Designing a minibinder against HslV

The target is the ATP-dependent protease subunit HslV.

Target sequence: MPVWHGTTILSVRRNGKVVVIGDGQVSMGQTVMKPNAKKVRRLGSEGQVIGGFAGATADAFTLFERLEAKLERHQGQLMRAAVELAKDWRTDKYLRNLEAMMIVADKDVTLILTGNGDVLEPENGVAAIGSGGNYALAAARALVDYEQDAETICRKAMAIAAEVCVYTNDRTTIEMLDSAS

Starting binder sequence: MTFAELQERAIVWARREYPEYTAEDDIRRLANRYISELFDVGGWSAEFRKDANGRSRLVVEPPDN

The predicted pose of the binder on its target:
């Protein structure tokens, strides 16, 4: 069966702004099936959370919908919603077989979630996931010494990832929030 | 339609098309592949919209063309 590839998600939190950027590419084997997928979305009743997902499209929608429900249950408190989602993801027989990773962020915190039940807060405000994630991460880490603006870091780092990763393009979706730090 | 409704339809489809697969995990994988192809190949779209109770629901639509 063909292998589906894709998704580079990068988040940078710096100087009062948190930004999440995702590329648009979905590939099956060596074929680009869709160049403009929206992999970064606003969540929460007031759009106060940004989520980015790396994995199959149906899995992305399942997990975003579950996270939205948990945000509603916890009055928009991202850490509580994320911890509960990660527990469900590891233990629920429907969710536990989903192979994916998520970055979720609000004004206070950026978190990486995995199907193993991990809830990880990145050091230095930079997080990345997906096929091109390591390229975006390395570029962003290098840029933070020279660039103050999180949006600029995200866009430049993603452009580099698109240059070197065959599964990453530059048809990006970006969301950003003012951050507490 | 909602994404939850699409998921239900995809499960019904998977049970009907692949009756030799009886394990729930296998049926869900088949349904999820079917759904993913609707978006990745079939041009379907998804958007969060608020329902009548103010809750966000993921709404899915086939392409106009």
């Amino acid at each position: 069966m063909p292998v589906w590839h894709g998704t580079t998600i990068l988040s940078v939190r710096r100087n009062g702004k948190v930004v999440v950027i995702g590329d648009g590419q979905v590939s099956m084997g060596q074929t680009v099936m869709k160049p403009n997928a929206k992999k970064v979305r606003r969540l929460g009743s007031e759009g106060q959370v940004i989520g980015g997902f790396a994995g199959a499209t149906a899995d992305a929608f399942t997990l975003f919908e579950r996270l939205e429900a948990k945000l509603e249950r916890h009055q928009g408190q991202l850490m509580r919603a994320a911890v509960e989602l990660a527990k469900d993801w590891r233990t629920d027989k429907y969710l536990r077989n989903l192979e994916a990773m998520m970055i979720v962020a609000d004004k206070d915190v950026t978190l990486i979630l995995t199907g193993n039940g991990d809830v990880l807060e990145p050091e230095n405000g930079v997080a990345a996931i997906g096929s091109g994630g390591n390229y975006a991460l390395a570029a962003a880490r290098a840029l933070v010494d020279y660039e103050q603006d999180a949006e600029t870091i995200c866009r430049k780092a993603m452009a580099i990832a698109a240059e070197v990763c065959v599964y990453t393009n530059d048809r990006t979706t970006i969301e950003m929030l003012d951050s507490a730090s | 339609m909602t994404f939850a409704e699409l998921q239900e339809r995809a499960i019904v489809w998977a049970r009907r098309e692949y009756p030799e697969y009886t394990a729930e995990d296998d049926i869900r994988r088949l349904a999820n592949r079917y759904i993913s192809e609707l978006f990745d190949v079939g041009g379907w779209s998804a958007e969060f919209r608020k329902d009548a109770n103010g809750r966000s629901r993921l709404v899915v639509e086939p392409p106009d063309n």

All structures and outcomes here are computed, from predicted complexes judged at their interface, and none is measured.

Q: The starting binder is the first reference. What happens when it receives N32I, in its second helix?

A: The edit is predicted to be harmless, with no clear gain, so the reference stays. The binder's N32 rests against the target's A58, and isoleucine keeps that contact while also reaching the target's D59. A nonpolar side chain has little to offer an acidic one, which may be why the extra reach brings nothing.

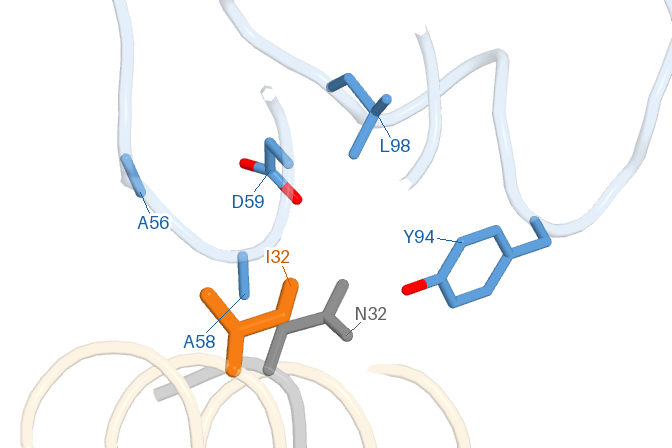
N32I near the target's A58, D59 and Y94, with the old side chain in gray, the new one in orange and target residues in blue. These views use one predicted model apiece and draw its polar contacts as dashes; the description keeps to bonds found in a majority of the models.

Q: How does the binder fare with E37N/L58V, in the second helix and second strand?

A: The calculation disfavors the pair, and it is dropped. Binder position 37 only grazes the target's W4, before and after. Valine at 58 keeps leucine's contact with the target's F61 and adds contact and a backbone hydrogen bond with E65, while the binder's F48 loses touch with that glutamate. Neither edit can be blamed separately.

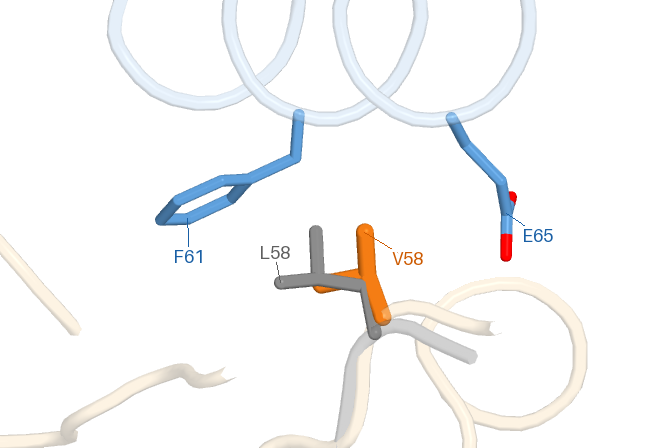
L58V beside the target's F61 and E65.

Q: What does S56R do in the binder's second strand?

A: It is favored by the calculation and becomes the reference. Serine hydrogen-bonds to the target's E68 and, through the backbone, to E72. Arginine gives up those bonds but lies along E68 and forms a salt bridge with it, and the binder's L58 gains a backbone hydrogen bond to the target's E65. A positive charge plausibly suits this acidic face of the target's helix.

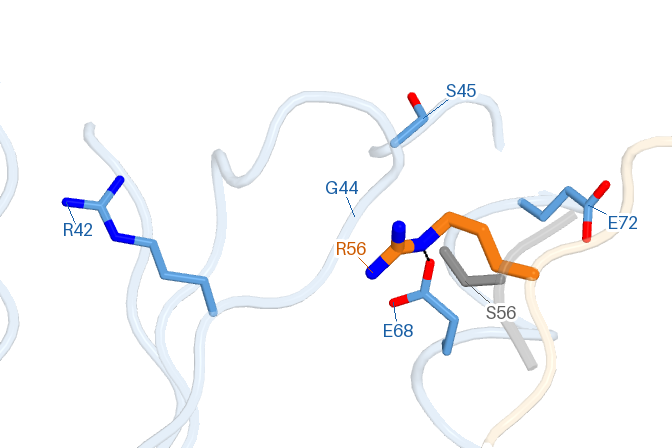
S56R with the target's E68, E72 and S45 nearby.

Q: What follows from F48S, in the binder's first strand?

A: The edit is predicted to be harmful and is set aside. The phenylalanine ring nestles among the target's L43, F64, E65 and E68, whereas serine only brushes R41, R42 and F64. The binder's R56 also loses its salt bridge to E68. Neighboring binder residues pick up some contacts, but these apparently cannot replace a large ring covering a partly nonpolar patch.

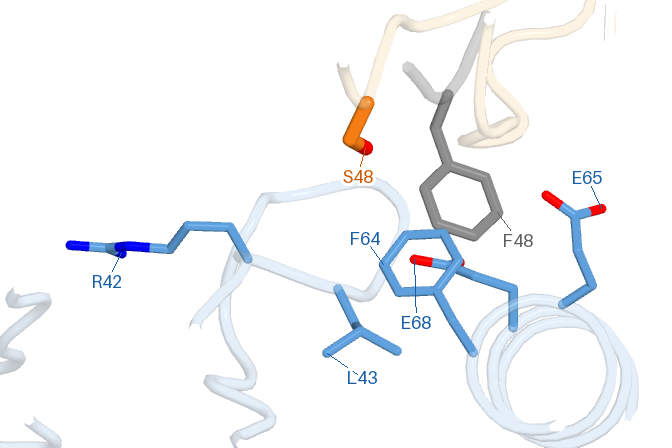
F48S facing the target's L43, F64, E65 and E68.

Q: And F48D, at the same position?

A: This too is disfavored, and F48 stays. Aspartate forms a salt bridge with the target's R41 but abandons the ring's packing. The binder's A46 loses its backbone hydrogen bond to R41, and R56 again loses its bridge to the target's E68. Covering L43 and F64 seems to matter more here than pairing charges.

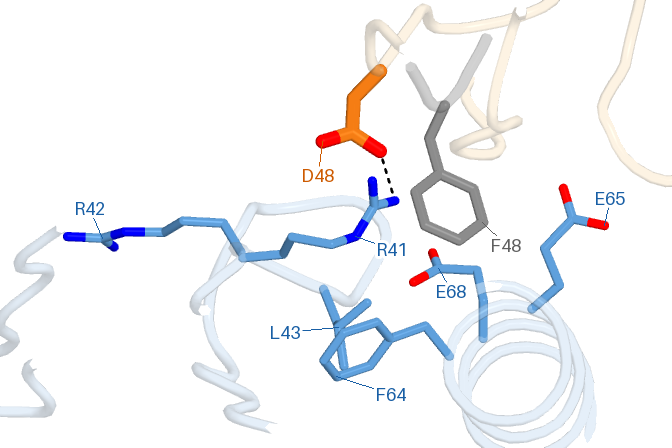
F48D among the target's R41, L43 and F64.

Q: What is the effect of F39N, in the binder's second helix?

A: The calculation strongly disfavors it, leaving the reference as it was. F39 lies against the target's T57 and F61, while asparagine finds no stable partner and the binder shifts on the target. Other contacts go too: the binder's F3 and Q7 leave the target's T62, and its D40 leaves W4. Nonpolar packing at position 39 probably helps hold the whole arrangement in place.

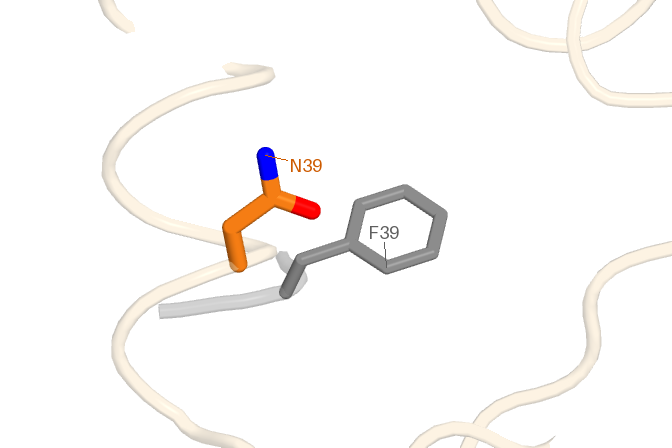
F39N with the old binder overlaid on the new pose, where no target residue is close enough to be drawn.

Q: How does the next round, R56Y, turn out?

A: Tyrosine is predicted to be harmful, so arginine remains. The ring touches the target's S45 and E68, and the residue gains a hydrogen bond to the S45 backbone and a backbone hydrogen bond with E72. However, the salt bridge to E68 is gone, with no hydrogen bond to that glutamate in its place. A polar link to E68 may be worth more than these additions.

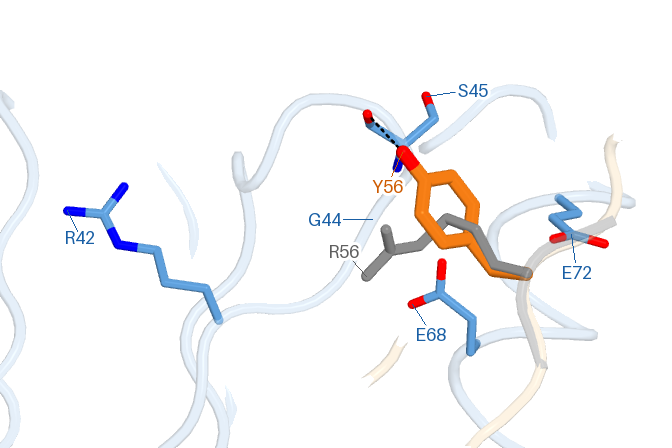
R56Y near the target's S45, E68 and E72.

Q: What comes of A46M, in the binder's first strand?

A: It is disfavored by the calculation and is not kept. Alanine touches the target's F61 and makes a backbone hydrogen bond to R41. Methionine contacts both residues but loses that bond, and the backbone bond from the binder's L58 to the target's E65 also disappears. The longer side chain may keep the strands from settling closely against the target.

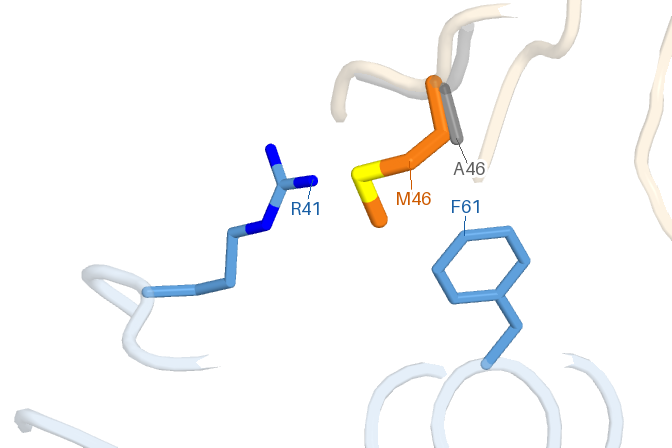
A46M next to the target's R41 and F61.

Q: Back at binder position 39, what does F39M do?

A: The edit is predicted to be harmful, and the reference is unchanged. Methionine still meets the target's T57 and F61, and even adds a backbone hydrogen bond to K34. The contacts do not explain the decline, although a flexible chain may fit this surface less snugly than a ring.

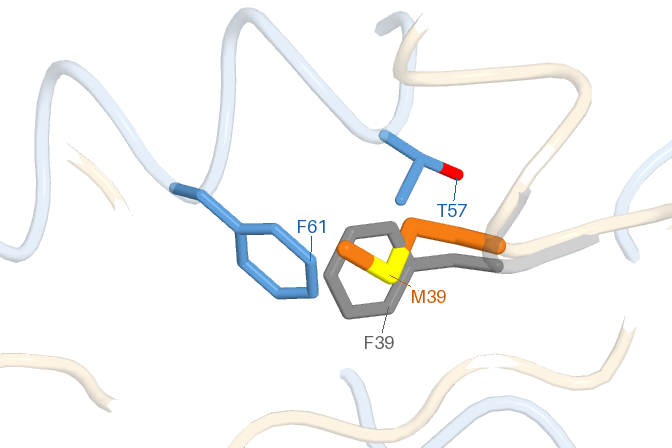
F39M against the target's T57 and F61.

Q: What about F39I?

A: This one is predicted to be harmless, about level with the reference, which keeps F39. Isoleucine preserves the contacts with the target's T57 and F61. Elsewhere, the binder's E47 gains a salt bridge to the target's R41, while L58 loses its backbone bond to E65. The site evidently does not require an aromatic ring, as a compact, branched nonpolar side chain can stand in.

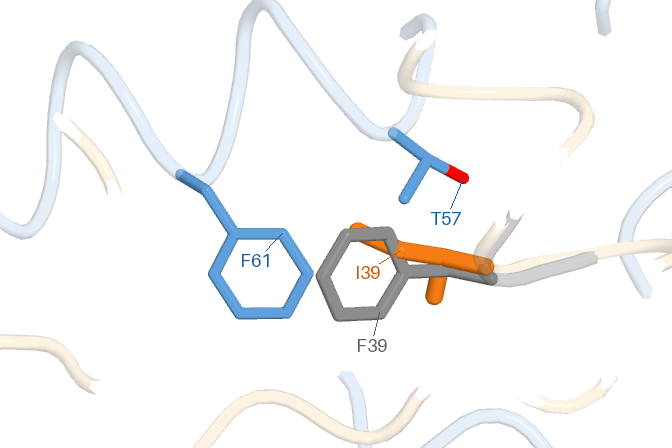
F39I against the target's T57 and F61.

Q: How does I35L/R56N, in the binder's second helix and second strand, compare?

A: The calculation favors the pair, and both edits enter the reference. Leucine at 35 touches the target's A58 more lightly than isoleucine does. Asparagine at 56 stays against E68, exchanging the salt bridge for a hydrogen bond. The binder's D25 and R29 gain contacts with the target's K93 and Y94, respectively, and its K50 bonds to the S45 backbone, while F48 and L58 lose interactions with E65. The credit cannot be divided, but a good design evidently does not need a positive charge at 56.

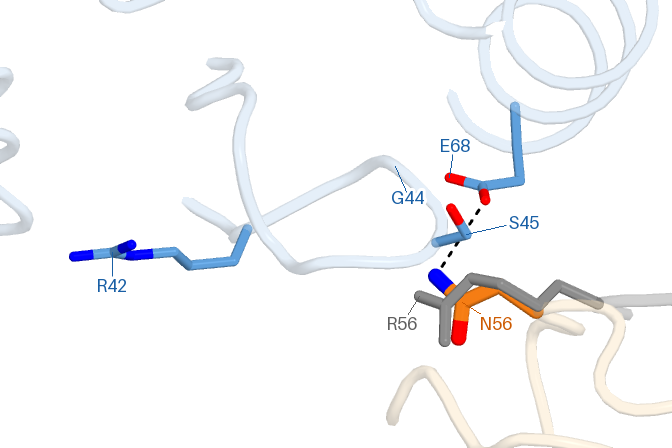
R56N near the target's E68, G44 and S45.

Q: What happens with F3L, in the binder's first helix?

A: Leucine is disfavored, so F3 is retained. In the current reference, the ring spans the target's A58, F61, T62 and E65, but leucine reaches only F61 and E65. The binder's R29 and N32 also lose packing against the target's Y94. The broad ring probably covers this stretch of helix better than a smaller side chain can.

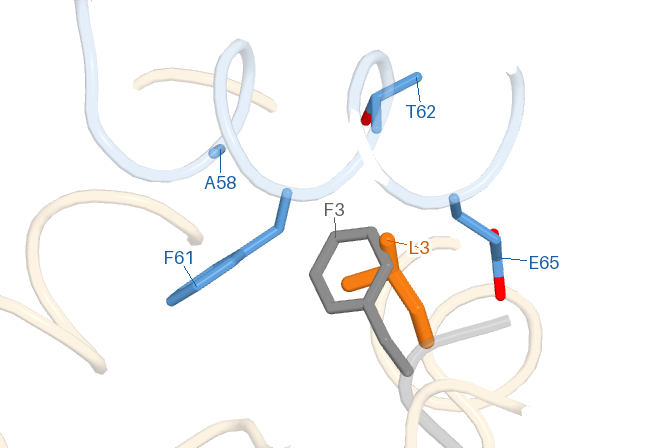
F3L beside the target's A58, F61, T62 and E65.

Q: What is the result of R55M/L58I, both in the binder's second strand?

A: Together they are predicted to be harmful, and neither is carried forward. Methionine at 55 remains against the target's E72 but cannot form arginine's salt bridge. Isoleucine at 58 touches F61 and E65, just as leucine does. The binder's A46 also loses its backbone bond to the target's R41. The missing charge pair is a plausible cause, though this round does not isolate it.

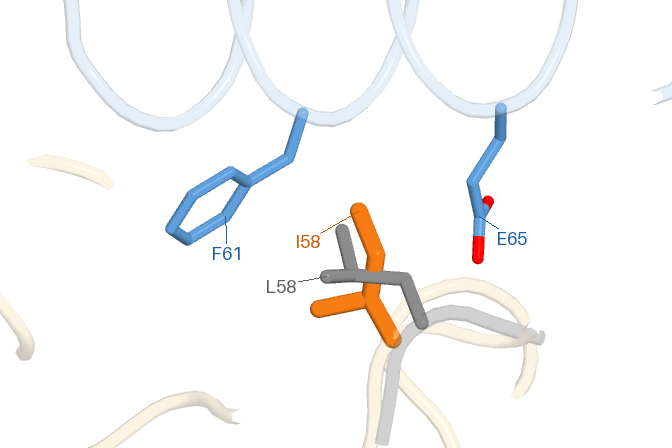
L58I beside the target's F61 and E65.

Q: How does the binder respond to F39L/F48A?

A: The calculation disfavors the combination, and both phenylalanines stay. Leucine at 39 maintains contact with the target's T57 and F61. Alanine at 48 gives up the packing against L43, F64 and E68 and merely skims R41 and F64. That loss echoes the earlier edits at 48, but leucine's own effect remains unknown.

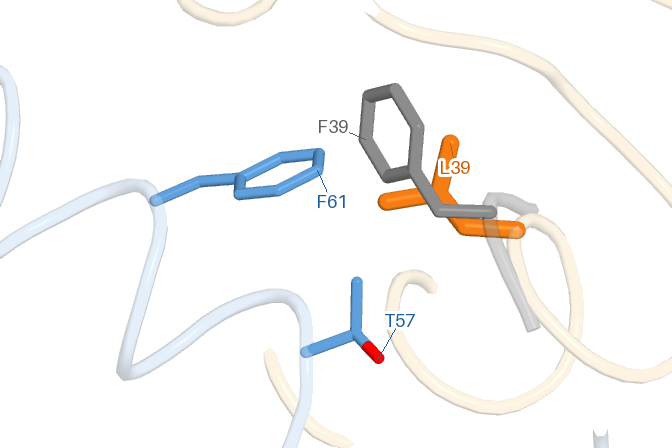
F39L against the target's T57 and F61.

Q: What does S36D do in the binder's second helix?

A: It is favored by the calculation and joins the reference. Serine hydrogen-bonds to the backbone of the target's A58, and aspartate bonds to the backbones of both T57 and A58. These residues begin a target helix, where exposed backbone NH groups and the helix dipole tend to welcome a negative charge. Such capping probably outweighs the packing lost between the binder's D25 and the target's K93, and between N32 and Y94.

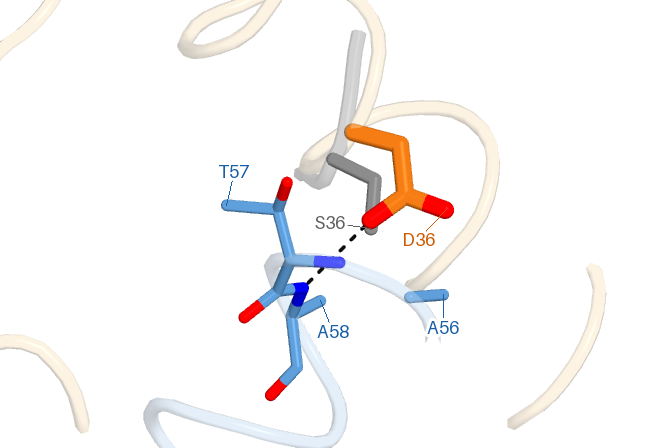
S36D near the target's A56, T57 and A58.

Q: What happens with N32H/D36I, in that same binder helix?

A: The pair is predicted to be very harmful and is discarded. Histidine at 32 keeps asparagine's contact with the target's A58 and its hydrogen bond to D59, but loses the bond to Y94. Isoleucine at 36 leans on the target's W4 and A56, and its side chain cannot bond to the T57 and A58 backbone. The binder's Q7 also loses its hydrogen bond to the target's T62. Removing the helix cap is a likely contributor, although histidine may share the responsibility.

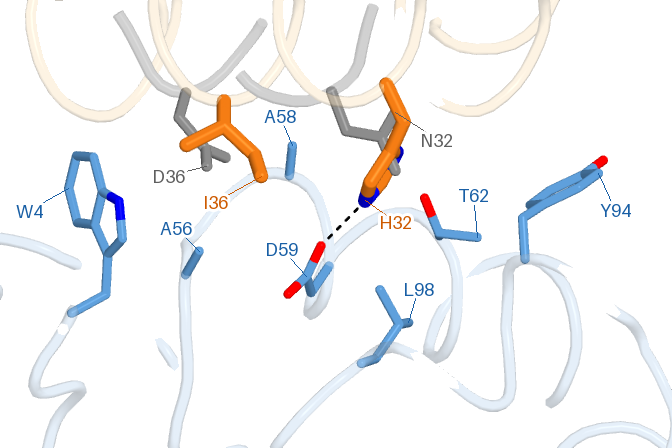
N32H/D36I among the target's W4, A56, A58, D59 and Y94.

The best design overall is the reference reached with S36D, which differs from the start by I35L/S36D/S56N. The calculation favors it strongly over the starting binder, and its interface is predicted with confidence.

Final binder sequence: MTFAELQERAIVWARREYPEYTAEDDIRRLANRYLDELFDVGGWSAEFRKDANGRNRLVVEPPDN

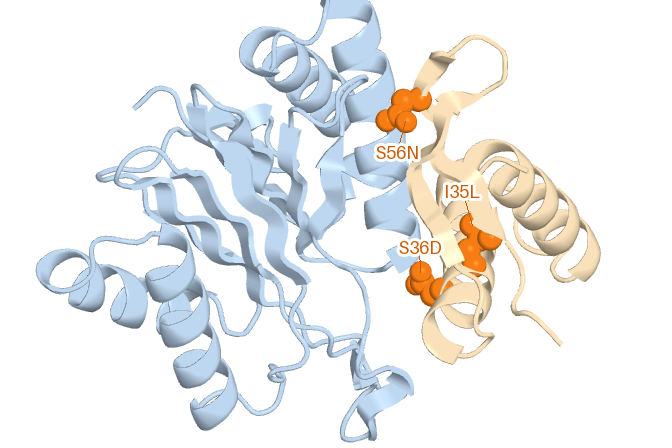
The whole final complex, with the target in pale blue, the binder in pale orange and the side chains that differ from the start as orange spheres.

Against HslV, the predictions favor a nonpolar core around the target's F61 and F64. Phenylalanine is preferred at binder position 3, across the target's A58, F61 and T62, and at 48, against L43 and F64. Position 39, over the target's T57 and F61, does best with phenylalanine or isoleucine, while a small alanine at 46 goes with a backbone bond to R41.

Around that core, the predictions favor well-placed polar groups: aspartate at binder position 36 to cap the target helix at T57 and A58, and arginine or asparagine at 56 to engage E68, the latter tested only alongside L35. The best design also keeps R55 paired with the target's E72. The edits to avoid are those that shrink the rings at 3 or 48, put asparagine or methionine at 39, enlarge 46 to methionine or place tyrosine at 56. A nonpolar side chain at 36 is also suspect, though it was tried only in a pair.